Designing a minibinder for cytokinin riboside 5'-monophosphate phosphoribohydrolase

An arginine stands out beside a row of hydrophobic side chains on the N-terminal helix of the target, cytokinin riboside 5'-monophosphate phosphoribohydrolase from Bacteroidota. Every structure and binding effect described here is computed, and none is measured.

Target sequence: MNVLMEFIHGFRRLHFVGPCVTFFGSARFEENHPIYHSTRALAGAVAELGFTVMTGGGAGLMEAANRGAKDVGGRSVGCNISLPSPQAVNRYLDKWVTIRYFFIRKTLLIKYSFAFIVLPGGFGTLDEFFEAVTLTQTKKILQFPIIIFDRAFHEELLRHLDHMIEAGTISREDLELIVVADEIPVIIDFLRRQSIEKFLLQPEVKRLPRQWLFEKA

Starting 70-residue binder: MKSFLEELEEFFENSSEEKIGEFYHWALNVLPQIPGVDEDISDEEFIKRFAKLMEDNPELYEEFKAIGKQ

Folding the sequences together gives this model.
């Protein structure tokens, strides 16, 4: 039941924050670094488009993204992971949840994210990137855009993906919704097009009569 | 006779990670319809309402059971 209670808590904290664009990146870049400034500006533009900016809630580029949303009066949220060492959340969050179990965090991130933006980062960043790609490949999720920001940083990753295609271990179609971009207008135009397409092409799932949402306990 | 919460506890104890993932995917479509999802109530009270929804809706309960039978 502890796993279920954590899932319920995470669900209730995140369900009403709106559609999110989730930024993954290193906790180690400080605010004087050019990529911090670029991330902050990008997240501001994403927030102006109407998305809630979500991160893991930590420092570095996660903070830069959350801060960028706040710069323009947008919504800023975090879905943090609890580790044996204490974890501080950054100071630019309107709301956050801290999750102990990695698979619960992954489930909530996938459910509430419209898209992922992959920033320069380490193992945790790549874990989230490959989780989204794998779920798309196995069709456990539908139409999940992934933007890789900063081509130069990700050059070796992109070459490795090409090698995997050449070797036949993945197909070109497995990477269909991955976009590599360095310019904010390109990213914003892509997100706008994807939101229109997703809204028009994905029917709502009708599981329960809507009167159940308004019944008294 | 087992309550929904008792069956759910057994489900988590006896199910593979894959089946638990299927449960969470299914639950994300059900939980928004529970009365009080956006109210200032405890998580414990919310779970009681989840159980009541399931007990009052046999079709949903059968959907849950189908996950556990694979």
């Amino acid at each position: 039941m502890n796993v279920l209670m954590e899932f319920i808590h995470g669900f209730r904290r995140l369900h009403f924050v709106g559609p999110c664009v989730t930024f993954f990146g290193s906790a180690r870049f400080e605010e004087n670094h050019p990529i911090y400034h670029s991330t902050r500006a990008l997240a501001g533009a994403v927030a102006e488009l109407g998305f809630t900016v979500m991160t893991g809630g930590g420092a570095g580029l996660m903070e830069a993204a959350n801060r960028g949303a706040k710069d323009v009066g947008g919504r800023s949220v975090g879905c943090n992971i609890s580790l044996p060492s204490p974890q501080a959340v950054n100071r630019y969050l309107d709301k956050w949840v801290t999750i102990r179990y990695f698979f619960i965090r992954k489930t909530l991130l996938i459910k509430y994210s419209f898209a992922f933006i992959v920033l320069p980062g380490g193992f945790g960043t790549l874990d989230e990137f490959f989780e989204a790609v794998t779920l798309t490949q196995t069709k456990k999720i539908l139409q999940f855009p992934i933007i890789i920001f900063d081509r130069a940083f990700h050059e070796e990753l992109l070459r490795h993906l090409d090698h995997m295609i050449e070797a036949g271990t993945i197909s070109r179609e497995d990477l269909e919704l991955i976009v590599v971009a360095d310019e904010i207008p390109v990213i914003i135009d892509f997100l706008r097009r994807q939101s229109i397409e997703k809204f028009l092409l994905q029917p709502e799932v009708k599981r329960l009569p809507r009167q159940w949402l308004f019944e008294k306990a | 006779m087992k309550s929904f919460l008792e069956e759910l506890e057994e489900f988590f104890e006896n199910s593979s990670e894959e089946k638990i993932g299927e449960f969470y995917h299914w639950a994300l479509n059900v939980l928004p319809q529970i009365p009080g999802v956006d109210e200032d109530i405890s998580d414990e009270e919310f779970i009681k309402r989840f159980a009541k929804l399931m007990e009052d809706n046999p079709e949903l309960y059968e959907e849950f059971k189908a996950i556990g039978k694979q």

That arginine, R12, forms a salt bridge with binder D43 and hydrogen bonds with the backbone of the loop between binder helices 2 and 3. The binder's helices cover target L4, F7, I8 and F11, and helix 2 also reaches F103. Each design below edits the working design, the best so far, and is compared with it.

What does V37→Y do in the binder's loop?

Prediction: The rank is about the same, so valine stays. Valine touches target F11 and F16, whereas tyrosine meets H15 and F16 in a shifted pose, apparently an even trade.

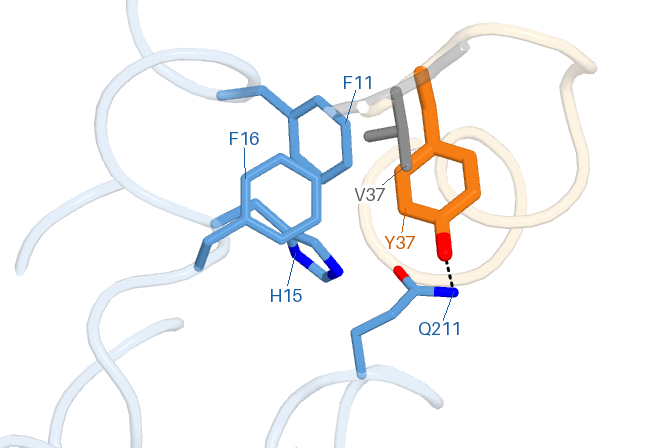
V37→Y near target F11, H15 and F16, with the old side chain gray, the new one orange and target residues blue. Dashes in these pictures mark polar contacts in a single prediction; the description keeps to bonds found in a majority of the models.

How does the binder fare with E9→K in helix 1 plus N29→E and L31→K in helix 2?

Prediction: It ranks lower, and the edits are dropped. Beforehand, E9 rests on target M1, N29 grazes K111 and R207, and L31 sits against F7, I8 and F11. The edited binder cannot be placed reliably, so its contacts are unknown. A charge in the hydrophobic setting of L31 is a plausible cause, but no edit is isolated.

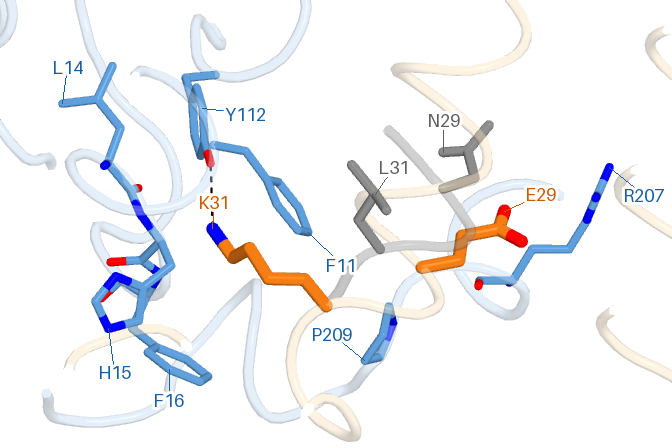
L31→K and N29→E, with target F11, H15, Y112 and R207.

What follows from Y24→L in binder helix 2?

Prediction: This design is far superior by the score and becomes the working design. Leucine keeps tyrosine's contacts with target F7, F103 and I104 and gives up V3, while binder E17 now reaches F103. A smaller side chain without a polar hydroxyl probably fits this hydrophobic pocket more comfortably.

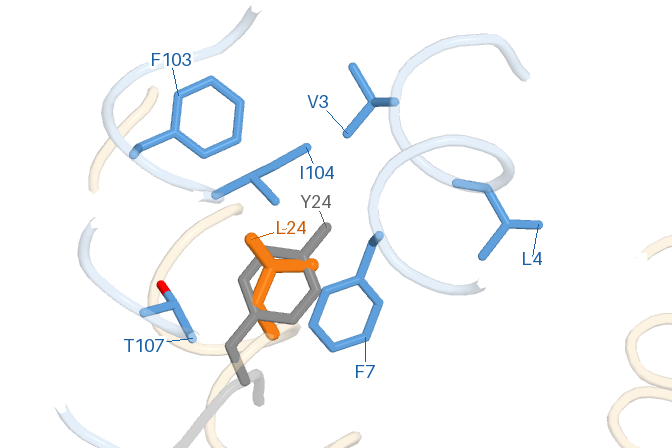
Y24→L among target V3, F7, F103 and I104.

What about L8→H in binder helix 1?

Prediction: The calculation disfavors it, and L8 remains. Leucine lies against target L4, but histidine finds no lasting partner. Binder F23 picks up L4, while E9 loses target M1 and F12 loses V3, suggesting that the polar ring loosens helix 1 from the target.

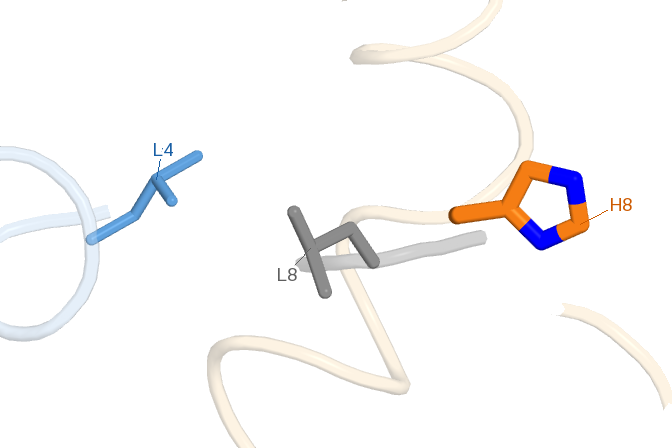
L8→H beside target L4.

Does G21→T in binder helix 2 change the ranking?

Prediction: The design ranks higher, and T21 is carried forward. Glycine has no steady contact, and threonine only brushes target F103 and T107. Such light contact explains little, although replacing flexible glycine may steady the helix.

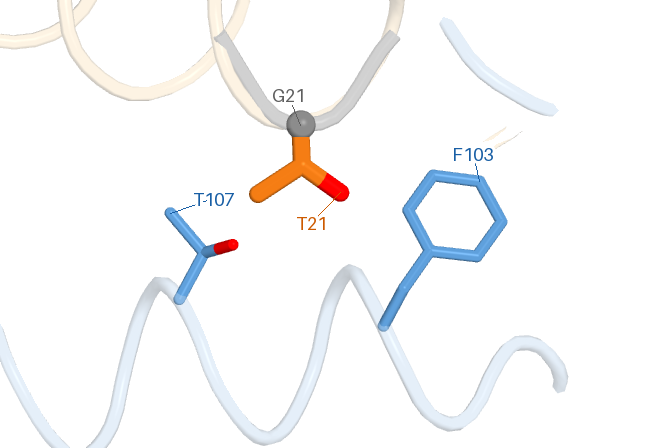
G21→T near target F103 and T107.

How does D38→S in the binder's loop compare?

Prediction: It is roughly level by the score, so the working design keeps D38. Both side chains rest on target F16, and a new contact between binder V37 and target R12 brings no evident benefit.

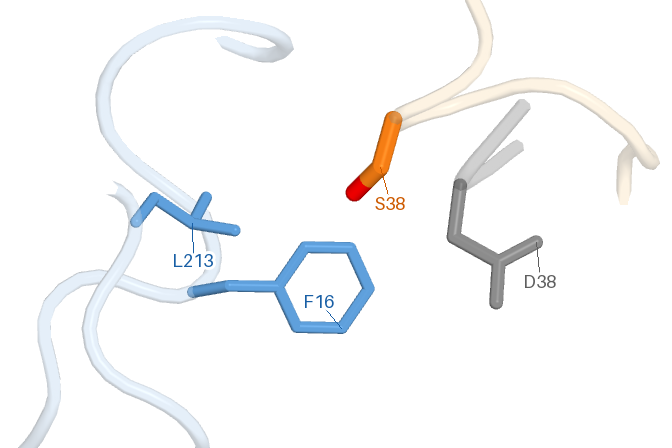
D38→S with target F16 and L213.

What happens with T21→W in binder helix 2?

Prediction: The result is inferior by the score, and threonine stays. Where threonine skims the surface, tryptophan presses against target K106, T107, I110 and L135, and binder N29 gains a hydrogen bond to K111. These gains do not explain the decline, though the bulky ring may be awkward to accommodate. More contact need not mean better predicted binding.

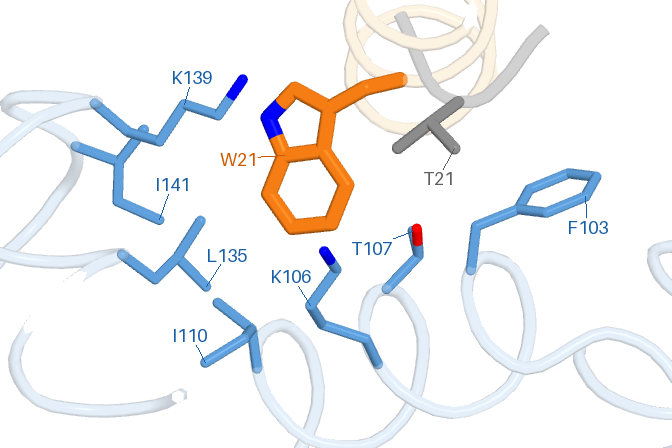
T21→W among target K106, T107, I110 and L135.

Where does L24→W, in the same binder helix, rank?

Prediction: It ranks far lower, so leucine is retained. Leucine here touches target F7, F103, I104 and T107. Tryptophan keeps F7 and T107 but exchanges F103 and I104 for V3 and L4, and binder F12 loses V3. With tyrosine also behind leucine, the pocket seems poorly suited to large aromatic rings.

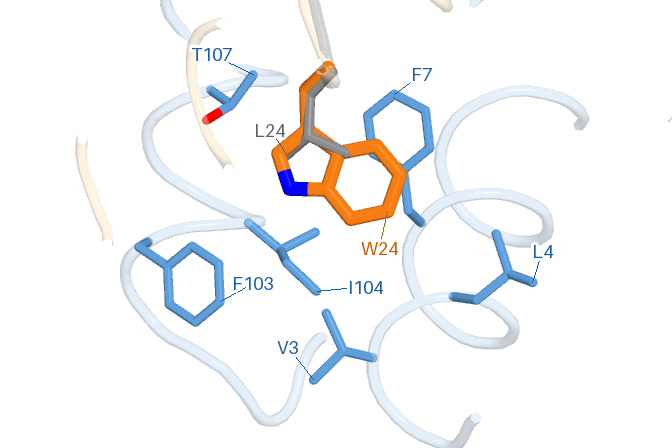
L24→W, with the old binder laid onto the new pose, near target V3, L4, F7, F103 and I104.

What comes of combining N29→D in binder helix 2, D38→S in the loop and F46→L in helix 3?

Prediction: The combination is favored by the calculation and becomes the working design. D29 turns a glancing contact with target K111 into a salt bridge. S38 eases off target F16, only grazing it and R12, while L46 keeps I8 and F11 but releases R12. Binder E39 now lies against R12 and pairs with R13, and binder L28 reaches L108. The smaller leucine may make room for the loop, but no edit can take the credit from this comparison.

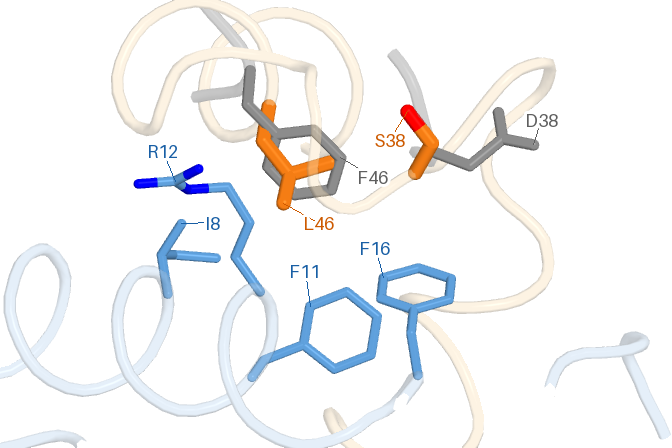
F46→L and D38→S, with target I8, F11, R12 and F16.

What is the effect of F12→V in binder helix 1?

Prediction: The ranking hardly moves, and F12 stays. Valine keeps target V3 but no longer reaches L4. Binder L28 also loses target L108, and E39 its salt bridge to R13, so neither contact appears essential.

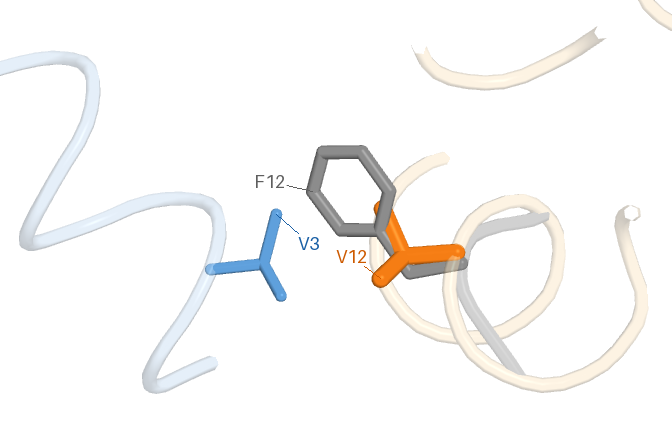
F12→V beside target V3, with the old binder laid onto the new pose.

How do E17→Y in binder helix 2, S38→H in the loop and L46→M in helix 3 perform together?

Prediction: They are strongly disfavored by the calculation and are discarded. Y17 touches target F103 as glutamate does, H38 settles onto F16, and M46 keeps I8 but trades F11 for R12. Although helix 2 gains contacts with target T107 and I110, binder E39 loses its backbone hydrogen bond and packing with R12, along with its bridge to R13. A disturbed loop may be the cost, but the responsible edit is uncertain.

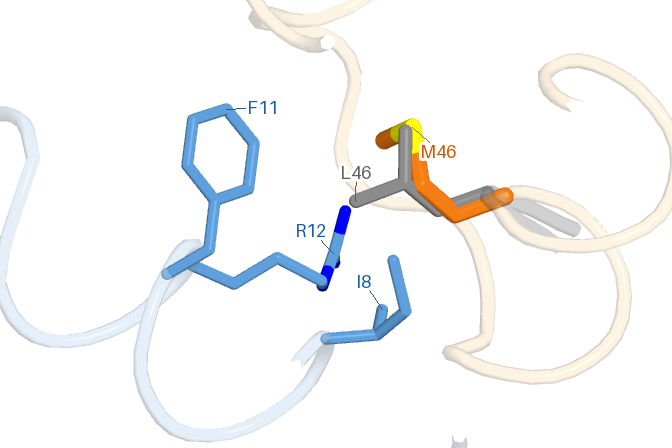
L46→M among target I8, F11 and R12.

What if the binder takes F12→H in helix 1, Q33→V in helix 2 and S42→G in the loop?

Prediction: This design is far inferior by the score, and none of its edits is kept. Phenylalanine covers target V3 and L4, whereas histidine scarcely reaches L4. Position 33 has no steady contact either way, and position 42 still only brushes R12. Binder D43 gains target I8, but L28 loses L108, and E39 loses its R12 packing and R13 bridge. Histidine's polarity and glycine's flexibility could each contribute.

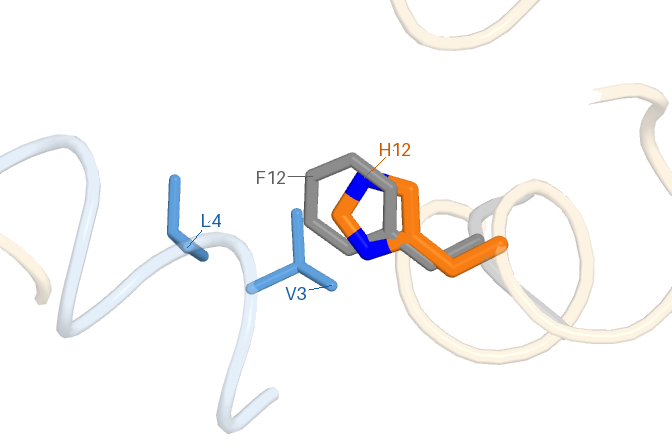
F12→H near target V3 and L4.

How does the calculation treat S38→R in the binder's loop?

Prediction: The edit is disfavored, so serine stays. Arginine leans more fully on target F16 and forms a salt bridge with E215. However, binder E39 loses its packing on target R12 and its bridges to R13 and K95. The new charge pair seems not to repay those losses.

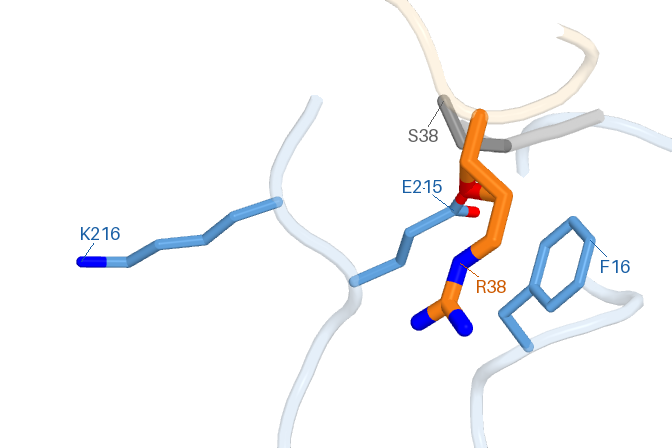
S38→R with target F16, E215 and K216.

Where does I20→V in binder helix 2 leave the design?

Prediction: It ranks about the same, and I20 remains. Both side chains rest on target F103, so this contact apparently tolerates a hydrophobic residue one carbon smaller.

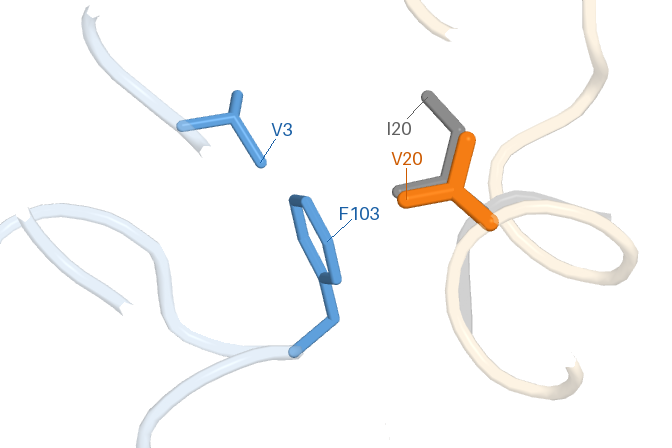
I20→V near target V3 and F103.

What does S38→D, restoring the binder's original loop residue, do?

Prediction: The design ranks lower, and S38 is kept. Aspartate lies against target F16 and F214, while binder E39 loses the same contacts as with arginine. Since opposite charges have similar effects, the position of the loop may matter more than the sign of the charge. Aspartate and serine tie before positions 29 and 46 change, so serine's advantage appears to depend on those accompanying edits.

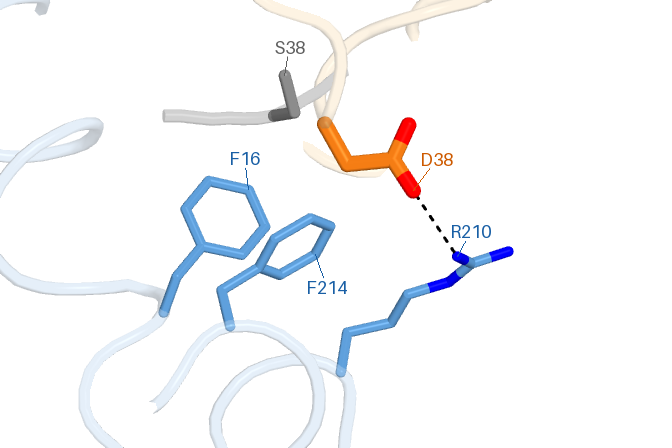
S38→D with target F16, R210 and F214.

The best design overall carries G21→T, Y24→L, N29→D, D38→S and F46→L. It ranks far higher than the starting binder, and its interface is predicted with confidence.

Final sequence: MKSFLEELEEFFENSSEEKITEFLHWALDVLPQIPGVSEDISDEELIKRFAKLMEDNPELYEEFKAIGKQ

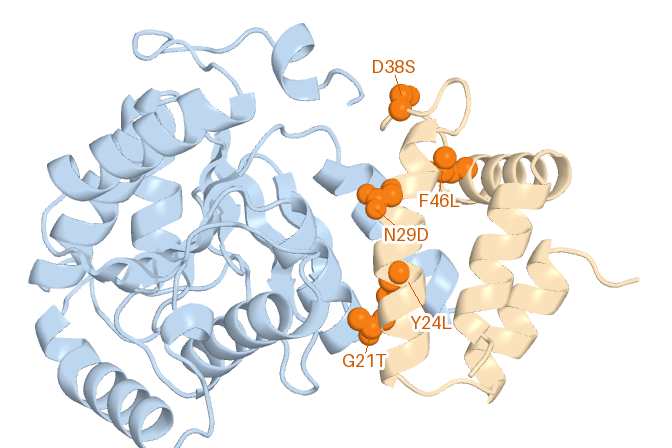
The final complex, with the target pale blue, the binder pale orange and the side chains that differ from the start as orange spheres.

Against this target, the predictions favor a hydrophobic binder face, with L8 and F12 on target L4, L28 and L31 on F7 and F11, and L46 and I47 on I8. The clearest preference is for leucine over tyrosine or tryptophan at binder position 24, between target F7, F103 and I104. At position 21, threonine is preferred to both glycine and tryptophan, while positions 12 and 20 tolerate valine.

Around that face, the favored design sets acidic side chains against the target's basic ones: binder D29 with K111, D43 with R12, and E39 with R13 and K95. The loop backbone also holds target R12, and a small, neutral serine at binder position 38 seems to keep E39 in place. The predictions argue against charge at position 38 in this setting, polar or charged residues in the hydrophobic face, and bulky rings at positions 21 and 24, even when they add contacts.